The target is a YopX protein domain-containing protein from Alphaproteobacteria.

Target sequence: MNLIYPINFVGHDEWMESGYEPKLAHGDVITRDGEVLGNWRVVDYDHEDEYSSGQFEFLLDGESVVKFAEGFAMLDVRTSRGLALSNLTRTIREWHENE

Starting nanobody, numbered sequentially along the chain: EVQLLESGGGLVQPGGSLRLSCAASGFTFKKYFMSWVRQAPGKGPEWVSGITSNTDTTYYADSVQGRFTISRDNSKNTLYLQMNSLRAEDTAVYYCARGGFPFGFGGEYSYKFASRGQGTLVTVSS

Co-folded model of the target and the binder:
């Protein structure tokens, strides 16, 4: 069971509630106490296809190179997209805690 | 220790404007997402607005969108809230908060209280 609270994806709920609108598929990544680590985005998906594949990406604050990425096979399926988000969250947290 | 000191509140007529300030110290201000949270008499906290560390990316609750403008000056360790077109329902104590963004990922929203000031009162009344 991954702990999501150390790392937060600002705007993620708004993106889901919009029906995964591409213009909303990004936001800040912050720690539990508010430190900005970088930004997230979702690329390579079709928001009109509930079973679309796609990719979460994390970029460090101030950088344009993707640092970590997690792909998902099914956009509107919690055990697919939600797992990718959870895995990316854990990767970011572990990286942040070890630097 | 984290210190946040809000100022700029007061009594204002509906349709008026106020500018709130928050002086921050005890942490590296420019690294942090910052928020305004308000609490009306007898109600729970309501997140109002947030701003990222070093970009102009800003976030607003639906209730204030288009009327309030959040900003920051990292050289002065200061967060601002410009409030225009004020309404009676904007009456509240306004708090500056480090982080404080409600987490709404499929669950209940929550406001974290670990780092906020004592607040500044805004009263909108005729």
């Amino acid at each position: 069971m991954n702990l999501i609270y150390p790392i937060n994806f600002v705007g993620h709920d708004e993106w889901m509630e919009s029906g995964y609108e591409p213009k909303l598929a990004h936001g800040d990544v912050i720690t539990r106490d508010g430190e900005v680590l970088g930004n997230w985005r979702v690329v390579d998906y079709d928001h009109e296809d509930e079973y679309s594949s796609g990719q979460f990406e994390f970029l460090l604050d101030g950088e344009s190179v993707v640092k970590f990425a997690e792909g998902f096979a099914m956009l509107d399926v919690r055990t697919s997209r939600g797992l990718a988000l959870s895995n990316l969250t854990r990767t970011i947290r572990e990286w942040h805690e070890n630097e | 220790e984290v210190q946040l000191l809000e100022s700029g509140g007061g009594l204002v007529q509906p349709g008026g404007s106020l500018r709130l300030s928050c002086a921050a110290s005890g942490f590296t201000f420019k690294k942090y997402f910052m928020s305004w949270v308000r609490q009306a008499p007898g109600k729970g906290p309501e997140w109002v607005s947030g701003i990222t560390s070093n970009t102009d990316t800003t976030y607003y609750a639906d209730s204030v969108q288009g009327r309030f403008t959040i900003s920051r000056d990292n050289s002065k360790n200061t967060l601002y809230l410009q409030m225009n077109s004020l309404r009676a329902e904007d009456t509240a104590v306004y708090y500056c908060a480090r982080g404080g963004f409600p987490f709404g990922f499929g669950g209940e929203y929550s406001y974290k209280f670990a780092s906020r000031g004592q607040g500044t009162l805004v009263t909108v009344s005729s």

None of these binders was made or tested; their structures and binding outcomes are all computed predictions.

Problem: Binder F103, in CDR3, only grazes target N8. If the budget covers only designs predicted to improve binding, does F103→N qualify?

Solution: It doesn't; predicted binding is flat, and the starting design stays. The asparagine hydrogen-bonds to target N8, but binder T52 and Y59 lose their hydrogen bonds to target D28, as does binder R98 to the backbone of target D33. Gains and losses may cancel.

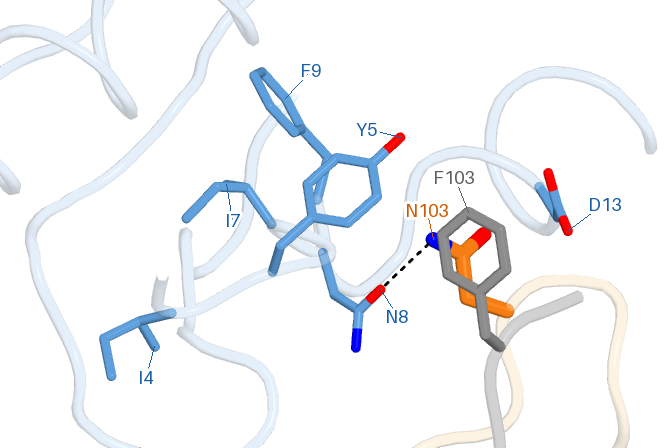
F103→N near target N8, with the old side chain gray, the new one orange and target residues blue. Dashes in these pictures mark polar contacts in a single prediction; the text follows the consensus of the predictions, so the two can differ.

Problem: Binder Y32, in CDR1, lies against the target loop residues D33, G34 and E35. Say what Y32→F does to the interaction.

Solution: Nothing notable; the modelled interaction holds, and the edit is not kept. Phenylalanine covers the same loop residues, which suggests that the ring does the work here and the hydroxyl is dispensable.

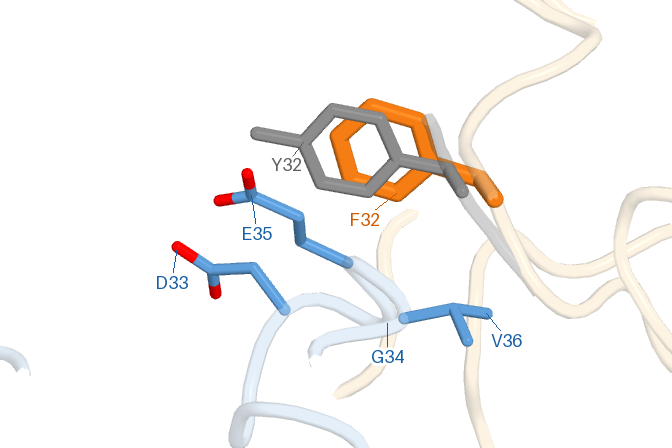
Y32→F beside target D33, G34, E35 and V36.

Problem: Would Y32→Q, replacing that same ring on target D33, G34 and E35, hurt how this binder sticks?

Solution: Yes, it's predicted to hurt badly, so tyrosine stays. The design has no reliable placement on the target from which to read contacts. A flexible, polar glutamine probably cannot replace the flat surface that either aromatic residue offers the loop.

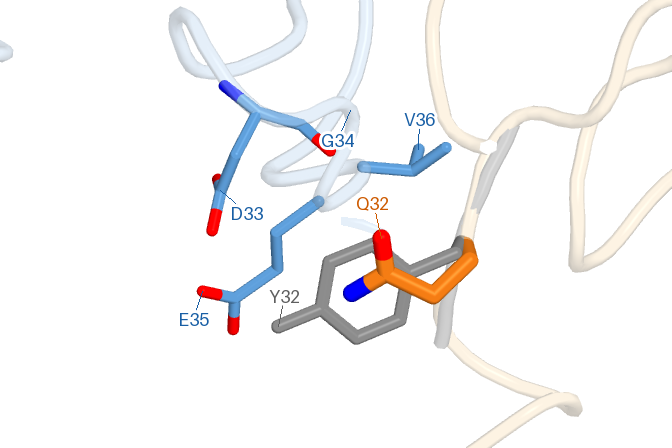
Y32→Q laid onto the earlier design's pose, beside target D33 through V36.

Problem: Binder F101, in CDR3, rests on target V10. Does F101→Y improve binding, or is it a liability?

Solution: It improves predicted binding and is carried forward. Tyrosine keeps the contact with target V10 and adds hydrogen bonds to target E14 and the backbone of target G11. Among other shifts, binder S110 now bonds to the backbone of target R32, while binder T52 and Y59 stop bonding to target D28. The gain likely comes from adding a polar tip while preserving the ring.

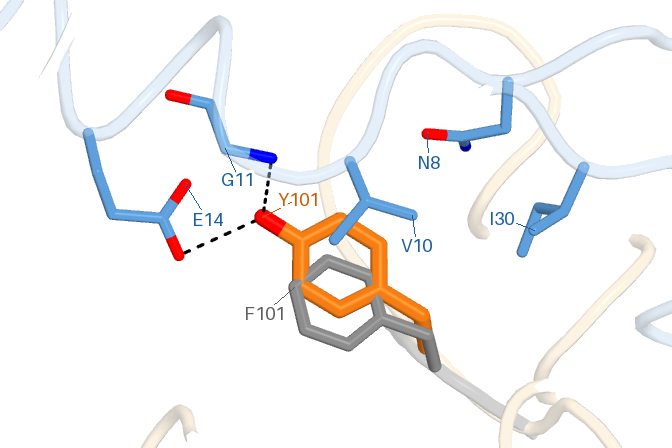
F101→Y among target V10, G11 and E14.

Problem: Binder R98, in CDR3, forms a salt bridge with target D33 and hydrogen-bonds to its backbone. With room only for improvements, does R98→Y qualify?

Solution: It doesn't; predicted binding falls steeply, and arginine stays. No dependable pose emerges. Tyrosine lacks arginine's charge and flexibility, so it presumably makes a poor partner for this acidic part of the loop.

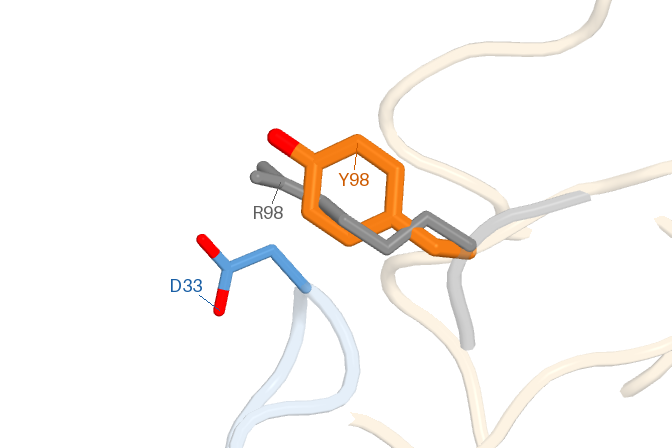
R98→Y laid onto the earlier design's pose, next to target D33.

Problem: The backbone of binder K31, in CDR1, hydrogen-bonds to the backbone of target V36. What does K31→N do to the interaction?

Solution: The predicted interaction is about the same, and lysine stays. Asparagine makes the same bond, probably because a contact between main chains asks little of the side chain.

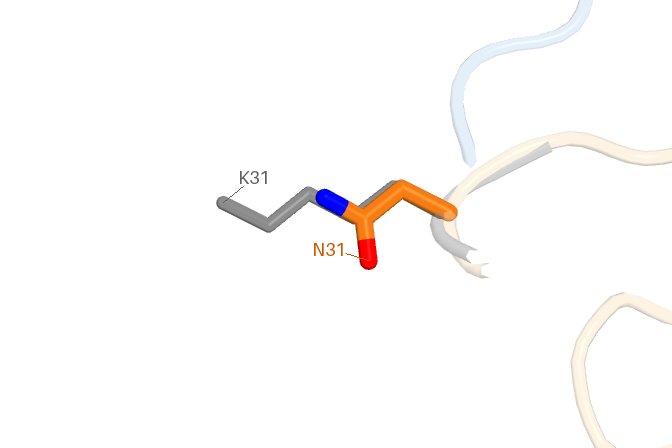
K31→N, with no target residue close enough to be drawn.

Problem: Binder Y32 covers target D33, G34 and E35, while binder S110, in CDR3, bonds to the backbone of target R32. Would Y32→N with S110→E hurt binding?

Solution: Yes, the predicted loss is large, and neither edit is kept. The binder's position becomes uncertain. Losing the ring could be enough, judging by Y32→Q, but the glutamate's share cannot be separated out.

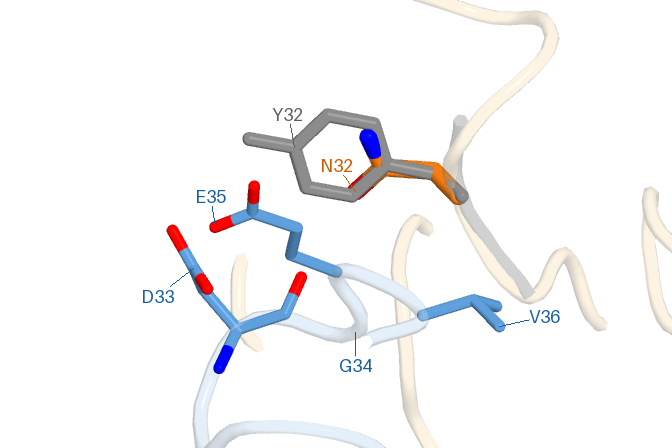
Y32→N laid onto the earlier design's pose, alongside target D33 through V36.

Problem: Binder Y101 sits on target V10 and hydrogen-bonds to target E14 and the backbone of target G11. Is Y101→R an improvement or a liability?

Solution: It's a predicted liability, so tyrosine stays. Arginine forms a salt bridge with target E14 but gives up target V10 and G11. The pose shifts, and binder G104 and S110 lose their hydrogen bonds to the target. A charge pair apparently cannot make up for a well-seated ring.

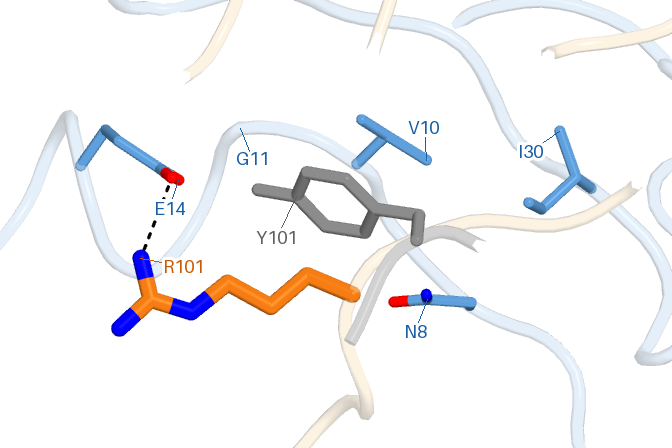
Y101→R with target V10, G11 and E14 around it.

Problem: Binder F33, in CDR1, nestles against target V10 and I30 and shares a backbone hydrogen bond with target G34. On a budget reserved for tighter predicted binding, does F33→S earn a place?

Solution: It doesn't; computed binding drops sharply, and the edit is discarded. There is no trustworthy pose, but a small, polar serine would likely leave the hydrophobic patch of target V10 and I30 uncovered.

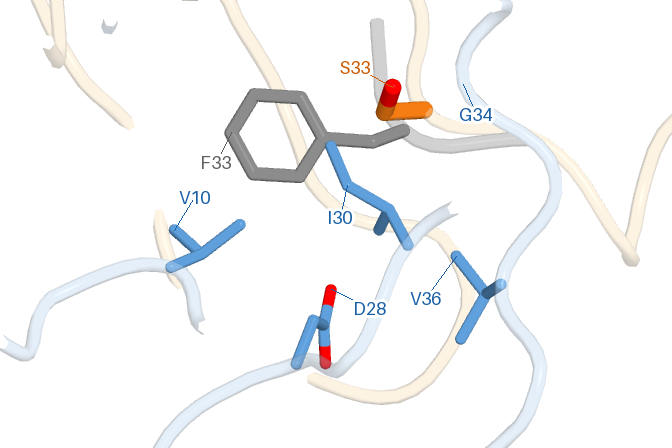
F33→S near target V10, I30 and G34.

Problem: Binder S53, in CDR2, touches target V36. Say what S53→N does to the interaction.

Solution: It tightens the predicted interaction and joins F101→Y in the best design so far. Asparagine still touches target V36 and also hydrogen-bonds to target D61, plausibly thanks to its longer reach. Binder T52 and Y59 regain their bonds to target D28, which may help too, although binder R98 loses its salt bridge.

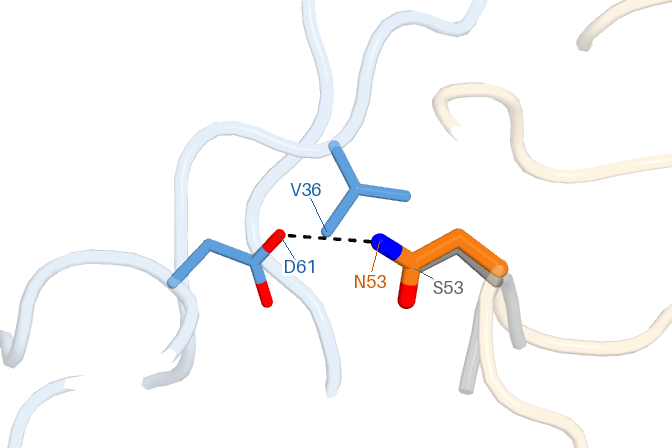
S53→N with target V36 and D61.

Problem: Binder T52, in CDR2, hydrogen-bonds to D28 on a target strand, and binder K112, in CDR3, has no lasting target contact. Would T52→S with K112→Y hurt how the binder sticks?

Solution: No, the pair is actually predicted to help, and both edits are carried forward. The serine only brushes target D28, the tyrosine finds no consistent partner, and binder F103 settles against target N8. These contacts do not clearly explain the gain, and neither edit can be credited alone.

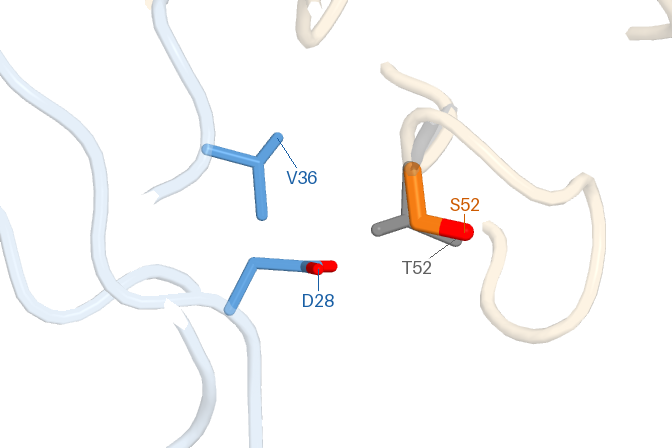
T52→S beside target D28 and V36.

Problem: In the binder's CDR3, G99 skims target D33 and G34, and F103 now leans on target N8 and R32. Does G99→T with F103→Y improve binding, or is it a liability?

Solution: It's a liability in the prediction, and both edits are dropped. Threonine presses on target D33, while the new tyrosine meets target I4 in place of N8 and R32. Binder Y59 also loses touch with target G11. Added bulk at either position may displace CDR3.

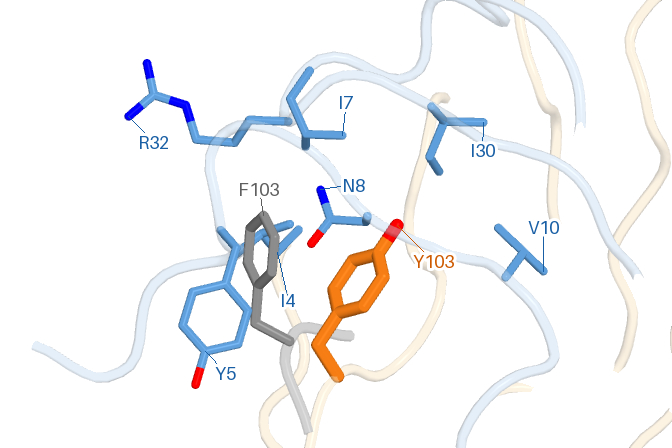
F103→Y among target I4, N8 and R32.

Problem: Binder T57, in CDR2, hardly reaches target D28. If only predicted gains are worth paying for, does T57→K qualify?

Solution: It doesn't; expected binding is essentially unchanged, and threonine stays. Lysine lies against target H26, a contact that may be too peripheral to matter.

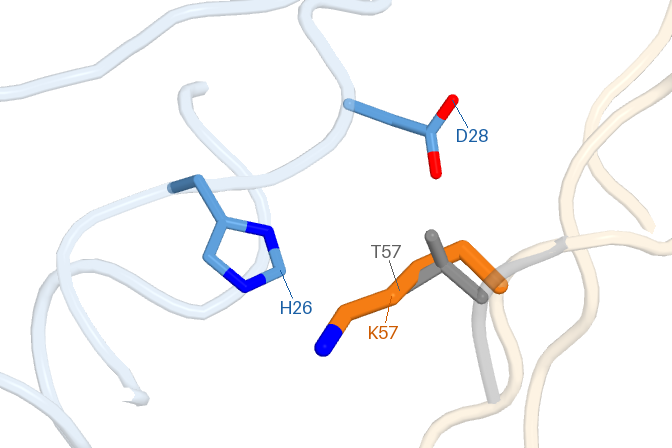
T57→K near target H26 and D28.

Problem: Binder Y59, in CDR2, lies across target V10, G11 and D28, hydrogen-bonding to that aspartate's side chain and backbone. Binder F103 contacts target N8 and R32. Say what Y59→L with F103→Q does to the interaction.

Solution: The pair loosens the modelled interaction and is not kept. Leucine trades the tyrosine's contacts for one with target E14, and glutamine retains only target N8. Since F103→N is neutral in the starting design, position 59 is the likelier cause, though this design does not isolate it.

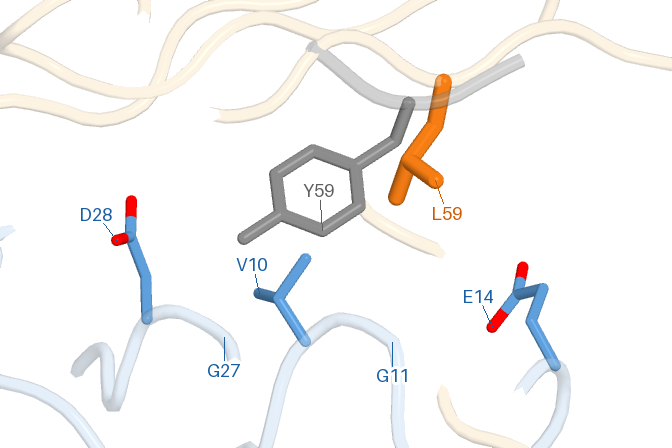
Y59→L amid target V10, G11, E14 and D28.

Problem: Binder Y32 rests on target D33, G34 and E35, and binder Y59 engages target V10, G11 and D28. Would Y32→R with Y59→N hurt binding?

Solution: Yes, it's predicted to hurt severely, so both tyrosines stay. Arginine still lies along target G34 and E35 and bonds to the backbone of target D33, but asparagine scarcely reaches target V10. Binder K31 and R98 also lose their hydrogen bonds to the target backbone. The removal of either ring could contribute.

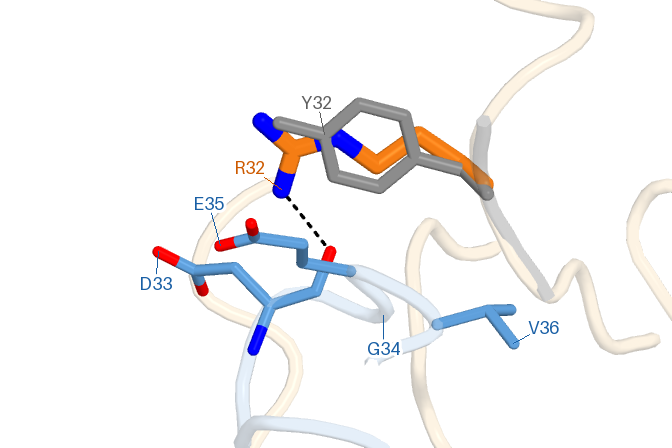
Y32→R next to target D33, G34, E35 and V36.

Problem: Binder Y59 spans target V10, G11 and D28 and hydrogen-bonds to the last of these. Does Y59→F improve binding, or is it a liability?

Solution: It's a large predicted liability, and tyrosine stays. The pose shifts, phenylalanine keeps only target V10, and binder F33 loses contact with target D28. The hydroxyl appears to anchor this design. That role may depend on context, since earlier designs lose its bond to target D28 without an overall penalty. The contacts do not explain why the leucine design suffers less.

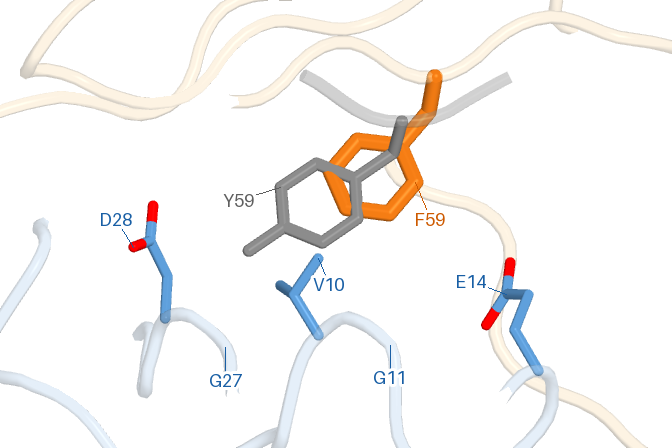
Y59→F near target V10, G11 and D28.

The best design overall carries T52→S, S53→N, F101→Y and K112→Y. Its predicted binding ranks far above that of the start, and its interface is modelled with confidence.

Final sequence: EVQLLESGGGLVQPGGSLRLSCAASGFTFKKYFMSWVRQAPGKGPEWVSGISNNTDTTYYADSVQGRFTISRDNSKNTLYLQMNSLRAEDTAVYYCARGGYPFGFGGEYSYYFASRGQGTLVTVSS

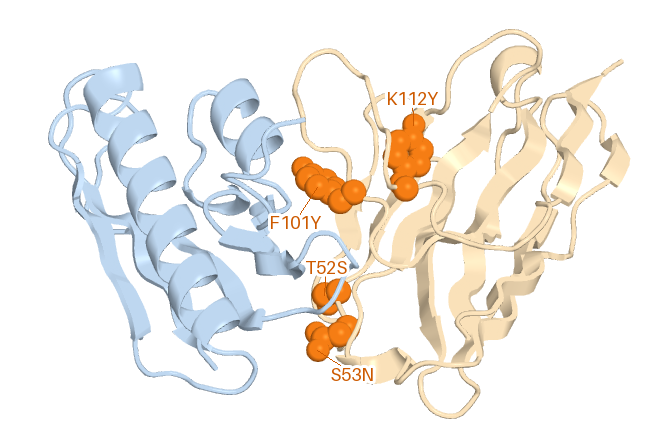
The whole final complex, with the target pale blue, the binder pale orange and the side chains that differ from the start as orange spheres.

Against this target, the predictions favor aromatic rings supported by well-placed hydrogen bonds. Binder F33, Y59 and Y101 gather around target V10. Position 33 appears to need a large hydrophobic side chain, while 59 and 101 prefer tyrosine to phenylalanine, probably for bonds to target D28 and the backbone of target G11, respectively.

Along the target loop from D33 to V36, the predictions favor either tyrosine or phenylalanine at binder position 32, arginine at 98, and an asparagine at 53 that also reaches target D61. Binder S52 and Y112 are supported only as a pair. Binder positions 31, 57 and 103 each tolerate the edit tried there alone, without benefit.

The edits to avoid are those that swap the central rings for polar or charged side chains, remove the hydroxyl of binder Y59, put tyrosine in place of binder R98, or enlarge binder positions 99 and 103 together. An added polar contact looks most useful when the residue also keeps its existing packing.